Q: Which surface of the target, an AraC family transcriptional regulator from Klebsiella, does this minibinder cover?

Target: MQVLFDELPRQPQEHLQLPVSNHPKIRQMVTMMAEDPARWQTLSQWAAVFAMSERNLARLVVRETGLSFRRWRHQLQLILALQLLIRGQTVQQTAQALGYDSTTAFITMFKKGLGQTPGRYHGSLATTSQ

Starting binder: MSEEEEEEEKFEKLGEKLIEEMKANPRKISFKTFLRMLKILIEAAKNVSKVGVIYLQNKLLNTFQSVQREAEREREEEEEEEEEEE

Structure prediction before any mutation:
């Protein structure tokens, strides 16, 4: 059984509380995804940007964040979705901004990650952006 | 830059308080309550870097997901006690 090495991510809790200046590539990925999440979606794209192998970049993401790249991206997408919805974007606008081909696919991802559909949020707690 | 440091410190302390509140009352944290906590955090983030906001929001989201998993585990334990299977 190889559960131990897969289930023991690097200890991220203390390092994740620190400013993200610890690694500029992770900071750049977060910033670029926050500005254009539909464009920046695959490990291959980021590996090309940094002139790194996918394997080395995936290891960097785990080391710095405690998450696999896929979980890291998914978590960041949930974070960005919530920001957009809180700032008053519709579910459809949010899905499009995150690069989902359909609103249904976005709703499925959101519910899987948070246990609730985004439509219930948009109607009750939406805030106009400043 | 002490003004910027004060704003970031207040933001971080707010995030820590919200996280502590979730952990203290895991069965009382609905998705709606979580969204209200997030709204409070995002509105407090005027002079905090985008990366700083995302990292603290990530901690809050991780905590919410963990609390929901704990609440689900407690429910499963209640069902097992009612059934009393080998």
């Amino acid at each position: 059984m190889q559960v131990l090495f897969d289930e023991l991510p690097r200890q991220p809790q203390e390092h994740l509380q620190l400013p993200v200046s610890n690694h500029p590539k992770i900071r750049q990925m977060v910033t670029m995804m926050a500005e254009d999440p539909a464009r920046w979606q695959t490990l291959s794209q980021w590996a090309a940007v940094f002139a790194m192998s996918e394997r080395n970049l995936a290891r960097l993401v785990v080391r710095e964040t405690g998450l696999s790249f896929r979980r890291w991206r998914h978590q960041l997408q949930l974070i960005l979705a919530l920001q957009l919805l809180i700032r008053g974007q519709t579910v459809q606008q949010t899905a499009q901004a995150l690069g989902y081909d359909s609103t249904t696919a976005f709703i499925t991802m959101f519910k899987k990650g948070l246990g609730q559909t985004p439509g219930r949020y948009h109607g009750s707690l939406a805030t106009t952006s400043q | 830059m002490s003004e910027e440091e004060e704003e970031e410190e207040k933001f971080e302390k707010l995030g820590e308080k919200l996280i502590e509140e979730m952990k203290a009352n895991p069965r009382k944290i609905s998705f709606k309550t979580f969204l209200r906590m997030l709204k409070i955090l995002i509105e407090a983030a005027k002079n905090v870097s985008k990366v700083g906001v995302i990292y603290l929001q990530n901690k809050l989201l991780n905590t919410f997901q963990s609390v929901q998993r704990e609440a689900e585990r407690e429910r499963e334990e209640e069902e097992e006690e009612e059934e009393e299977e080998e």

A: A largely hydrophobic, mostly helical face. The binder's second helix lies against target L82, I86 and Y121, while its third runs past target V20, I79 and L114. All structures and outcomes here come from a prediction model, and real binding may differ.

Q: The first variant is K32->D/I54->L. Binder K32 grazes target S124, and I54 nestles against target V30, L76 and I79. How does it fare?

A: The calculation disfavors it. D32 hydrogen-bonds to S124, but L54 makes only glancing contacts and loses L76. Leucine's branching may fit less well, though either substitution could be responsible.

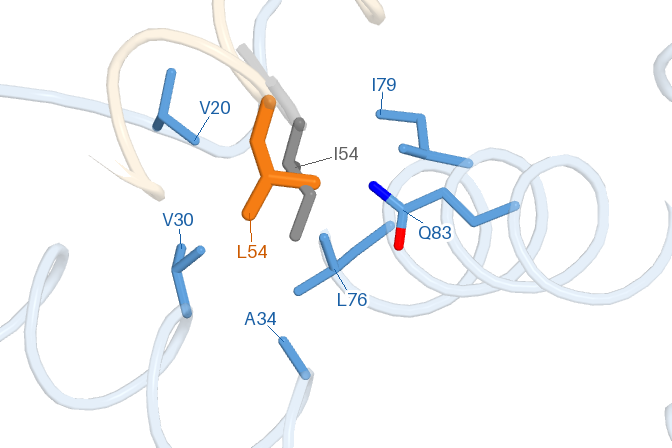
I54->L near target V30, L76 and I79, with the old side chain gray, the new one orange and target residues blue. The close-ups each come from a single predicted structure, whose polar contacts are dashed; the text goes by what most predictions agree on, which may be fewer bonds.

Q: What about F34->I/Q65->V? Binder F34 has no lasting contact, and Q65 hydrogen-bonds to the backbone of target G113.

A: This is less likely to bind, by the model, so the starting design stays. Neither new residue engages the target. Valine's side chain cannot hydrogen-bond, a plausible cost, although it is not tested alone.

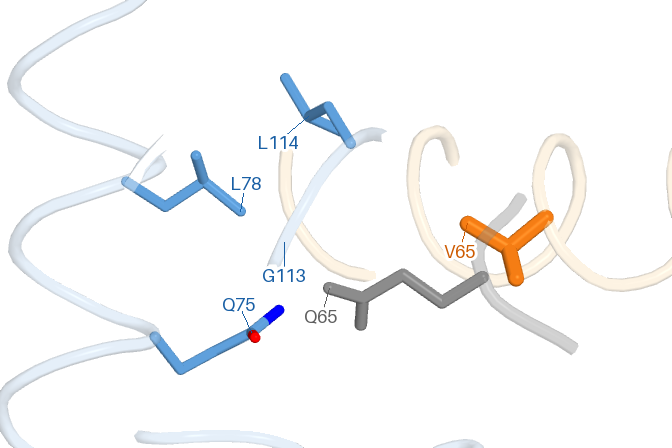
Q65->V beside target G113 and L114.

Q: Binder K50 forms a salt bridge with target E35. What does K50->V do?

A: It is predicted to boost binding and becomes the current lead. V50 only brushes target T31 and A34, while binder I54 gains contact with target V20. A compact side chain may let the helix settle better, outweighing an exposed salt bridge.

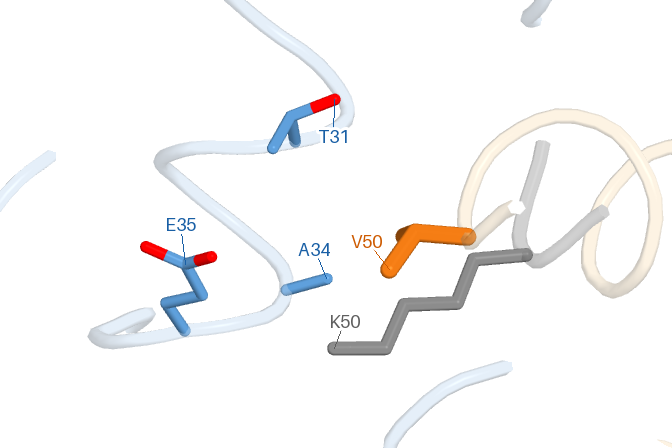
K50->V near target T31, A34 and E35.

Q: And E86->D, at the binder's last residue, which has no regular partner?

A: The prediction is essentially unchanged. D86 keeps the charge and likewise stays off the target. The K50->V design remains the current lead.

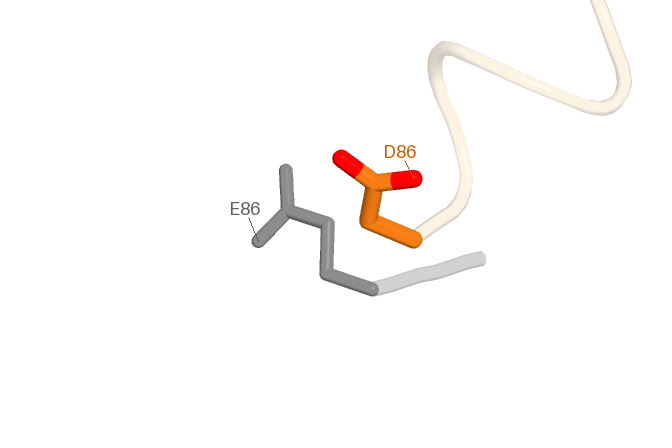
E86->D, with no target residue close enough to draw.

Q: Next is L38->R/Q57->W. Binder L38 rests on target L82 and I86, while Q57 lies against target I79 and hydrogen-bonds to its backbone and to Q83.

A: The calculation strongly disfavors it, and the binder can no longer be placed reliably. A charge on a hydrophobic patch and a bulky ring at a close contact are both plausible causes, but they cannot be separated.

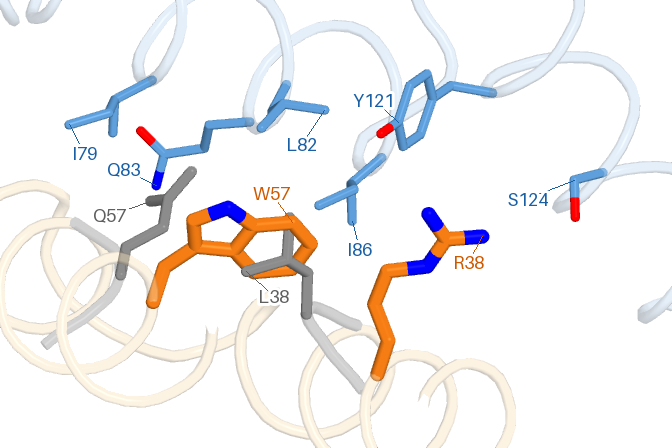
L38->R/Q57->W near target I79, L82, Q83 and I86.

Q: In the current lead, binder I54 touches target V20, L76 and I79. What happens with I54->Y?

A: It is predicted to diminish binding. Y54 reaches target V30, A34 and L80 instead. Despite new contacts farther along the helix, binder Y55 loses target V20, and binder Q57 and N58 lose interactions with target I79. Together with the leucine variant, this suggests that the site prefers isoleucine's shape.

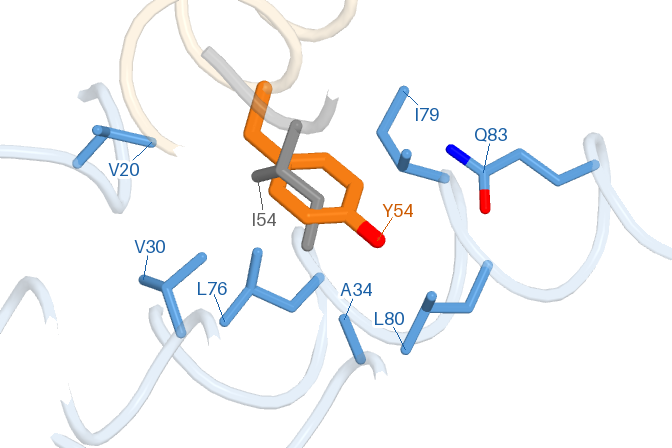
I54->Y among target V30, A34, I79 and L80.

Q: How about F31->I/R69->E? Binder F31 sits among target F110, L114, Q116 and Y121, and R69 makes no consistent contact.

A: By the model, this variant is less likely to bind. I31 keeps Q116 and Y121 but misses F110 and L114, and E69 stays unengaged. The aromatic ring probably fills the pocket better, though the charge reversal may also matter.

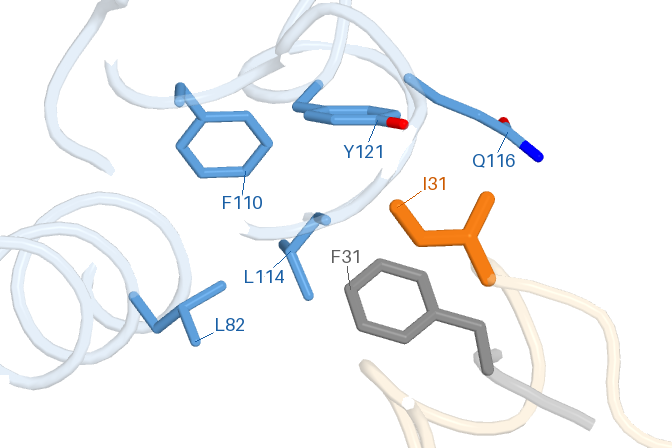
F31->I by target F110, L114, Q116 and Y121.

Q: Now L35->M/I42->E. Binder L35 leans on target Y121, and I42 on target Q83 and I86.

A: The calculation favors the pair, which joins V50 in the current lead. M35 spans target L82 and Y121, and E42 keeps I86 while forming a salt bridge with target R87. Binder L38 loses target I86 and binder Q57 loses target I79. Methionine's flexible reach and the new charge pair may more than compensate, but neither can be credited alone.

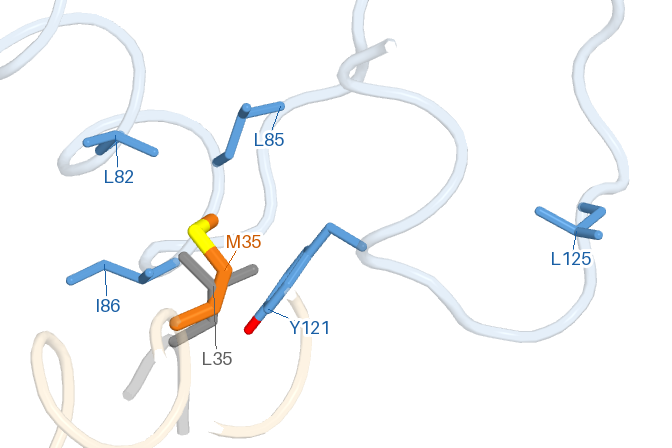
L35->M near target L82, I86 and Y121.

Q: Binder N62 hydrogen-bonds to target Q75. What comes of N62->Q?

A: Predicted binding holds level, and the current lead stays. The longer amide lies against target Q17 and bonds to its backbone, apparently trading one polar partner for another.

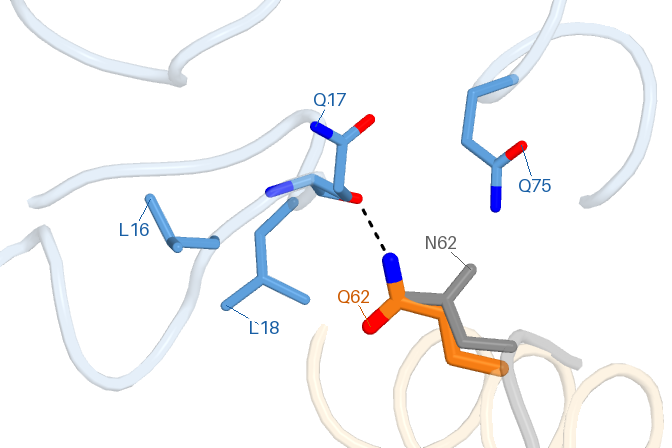
N62->Q between target Q17 and Q75.

Q: And K39->A/E85->D? Binder K39 touches target I86, while E85 has no stable partner.

A: The model sees little difference. A39 still meets I86 and D85 remains free, so lysine's length and charge seem dispensable here.

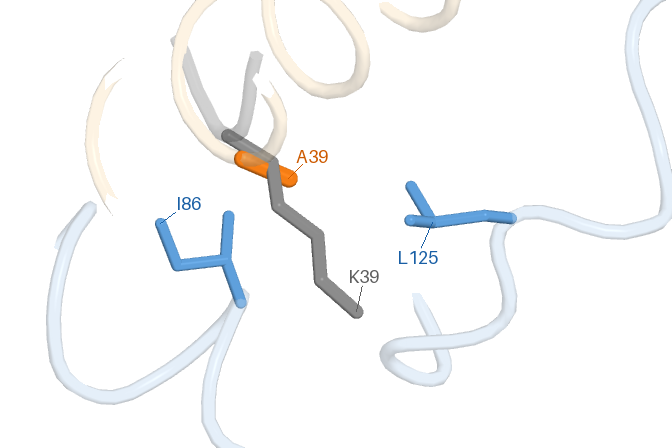
K39->A beside target I86 and L125.

Q: What of S49->P/Q57->L? Binder S49 skims target L4 and R27, and Q57 now lies along target Q83 and hydrogen-bonds to it.

A: It is about as likely to bind as the current lead, by the model. P49 leaves the target, and L57 sits against I79 and Q83. Binder E42 picks up a hydrogen bond to Q83, while binder V51 loses target R27 and V30. Gains and losses may cancel.

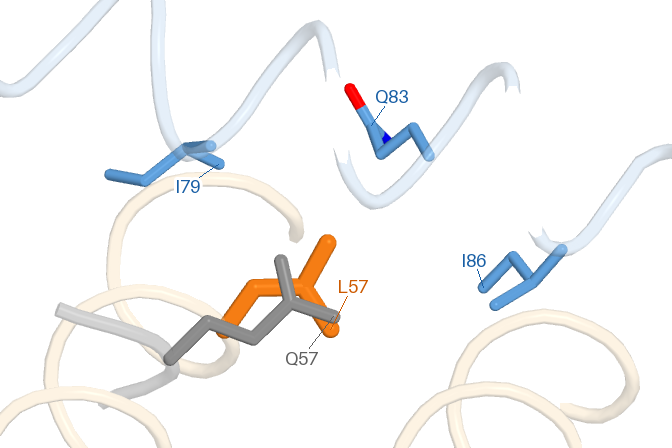
S49->P/Q57->L, viewed at binder position 57 near target I79, Q83 and I86.

Q: Binder F64 rests against target L114. How does F64->Y compare?

A: The calculation has no real preference. Y64 exchanges that contact for a hydrogen bond to target Q116, seemingly an even trade.

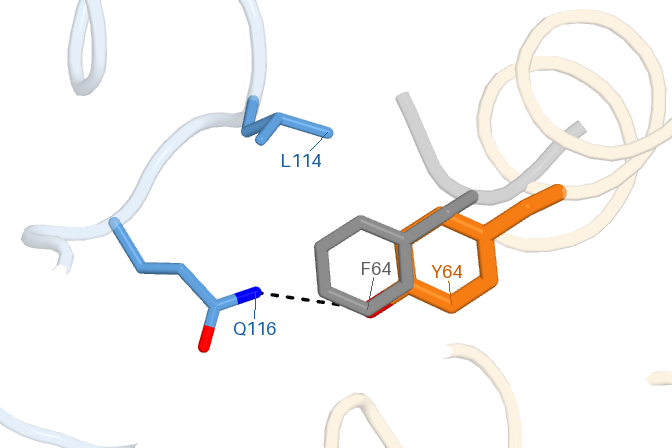
F64->Y near target L114 and Q116.

Q: What about E4->D, at a first-helix position with no sustained target contact?

A: Binding is predicted to stay much the same. Binder D4 is also unengaged, as one might expect from merely shortening an acid outside the interface.

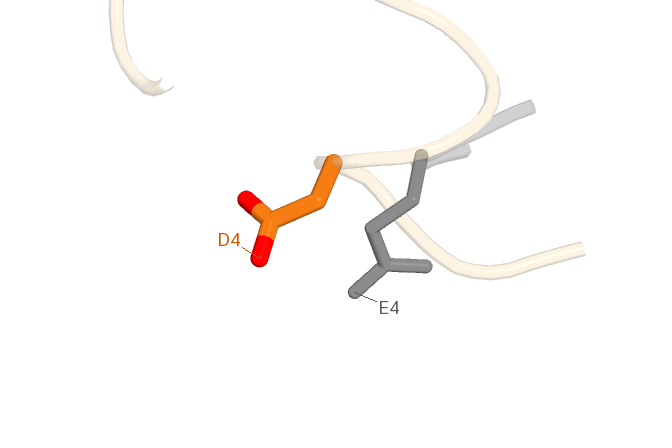
E4->D, with the old binder laid onto the new pose and no target residue near enough to draw.

Q: And E5->D/F11->L, in the same binder helix, where neither residue holds on to the target?

A: The modelled outcome hardly moves. Neither replacement finds a partner, which suggests that these positions contribute little directly.

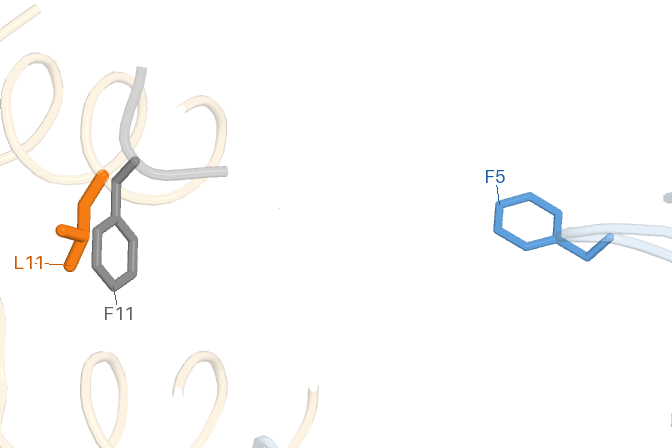
F11->L near target F5.

Q: Next comes F34->L/K59->A. Binder F34 contacts target L82 in the current lead, and K59 grazes target L18.

A: It is neither favored nor disfavored by the calculation. The binder shifts, leaving L34 lightly against target L114 and A59 against target L16. This tolerance hints that losing Q65 was the greater cost in F34->I/Q65->V, although leucine and isoleucine are not equivalent.

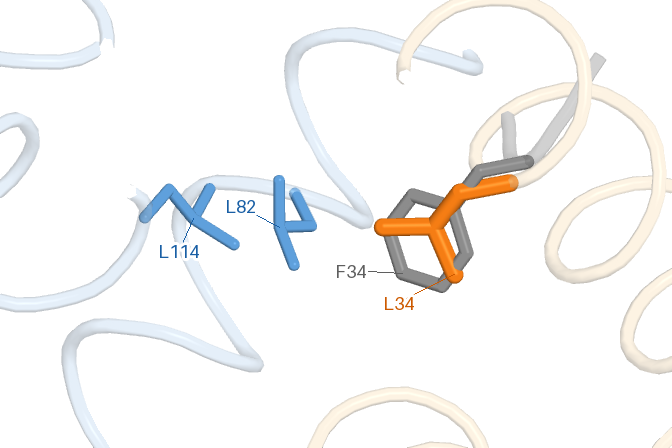
F34->L near target L82 and L114.

Q: What does K39->A/V51->P do? Binder K39 touches target I86, and V51 meets target V20, R27 and V30.

A: Predicted binding is comparable. A39 just reaches I86, P51 keeps R27 and V30, and binder S49 gains a hydrogen bond to R27. Proline is probably tolerated because it falls in the helix's first turn, where its missing backbone NH costs little.

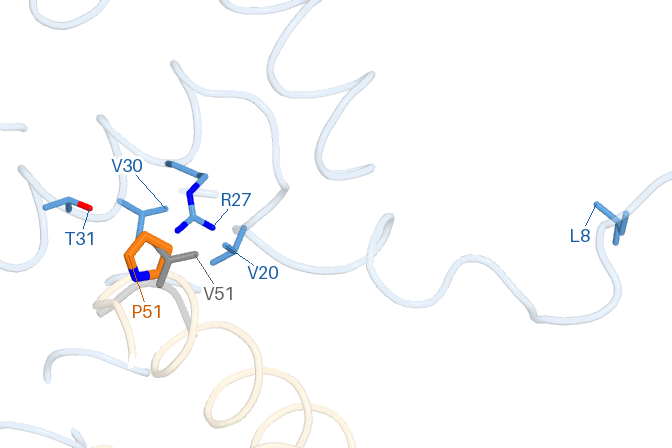
V51->P near target V20, R27 and V30.

Q: How about E12->K/F64->H? Binder E12 has no regular partner, and F64 lies on target L114.

A: The model rates it on a par with the current lead. Neither new residue keeps a target contact. As with tyrosine, giving up L114 appears to cost little at this position.

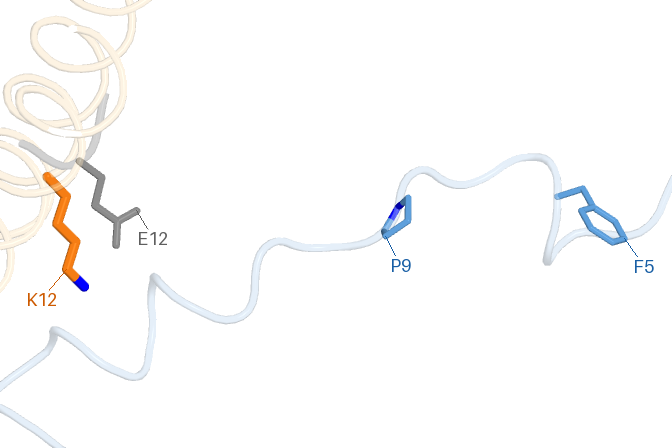
E12->K near target F5 and P9.

Q: Binder L38 now contacts target L82. What happens with L38->Y?

A: No clear change in binding is predicted. Y38 lies across target L82, Q83 and I86 and hydrogen-bonds to the backbone of target I79. These added contacts do not explain the flat result. Since a large residue fits, bulk at position 38 alone seems an unlikely explanation for the L38->R/Q57->W outcome.

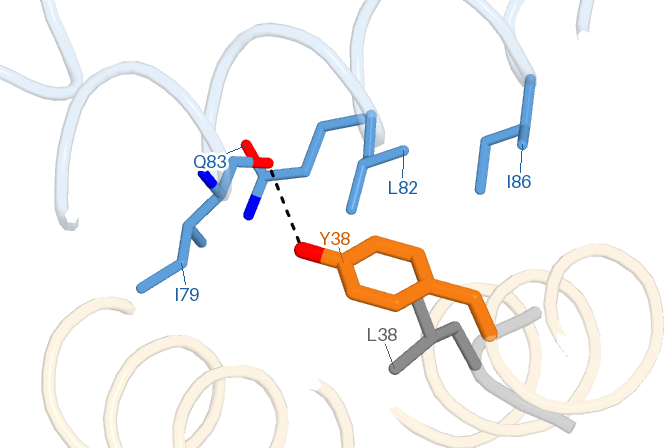
L38->Y against target I79, L82, Q83 and I86.

Q: Which design comes out best overall?

A: The one carrying L35->M/I42->E/K50->V. It is more likely to bind than the starting design, by the model, and its interface is predicted with confidence.

Final binder: MSEEEEEEEKFEKLGEKLIEEMKANPRKISFKTFMRMLKILEEAAKNVSVVGVIYLQNKLLNTFQSVQREAEREREEEEEEEEEEE

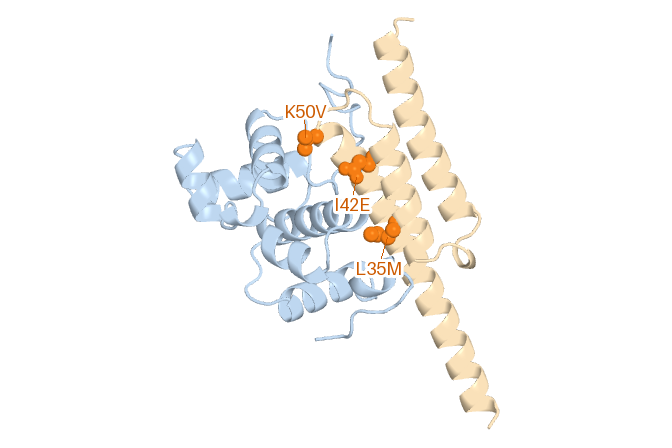
The final complex, with the target pale blue, the binder pale orange and side chains that differ from the start as orange spheres.

Q: So what does this target want from a binder?

A: The predictions favor two helices presenting well-fitted hydrophobic side chains, with polar partners alongside. On the second helix, they favor an aromatic F31 in the pocket formed by target F110, L114, Q116 and Y121, and leucine or tyrosine at 38 over target L82. They also favor M35 against target L82 and Y121 together with an acidic E42 facing target R87.

On the third helix, they favor valine over lysine at 50, and isoleucine at 54 against target V20, L76 and I79. Binder Y55 and L61 extend the hydrophobic contact and N58 bonds to target Q75, though none of these is varied. Q65 seems worth keeping for its bond to the backbone of target G113. Binder positions 39, 62 and 64 accept the alternatives tried, as do the first helix and the tail.

The predictions argue most strongly against combining arginine at 38 with tryptophan at 57. They also disfavor tyrosine at 54 and, less certainly because each comes with another substitution, leucine at 54, isoleucine at 31 and valine at 65.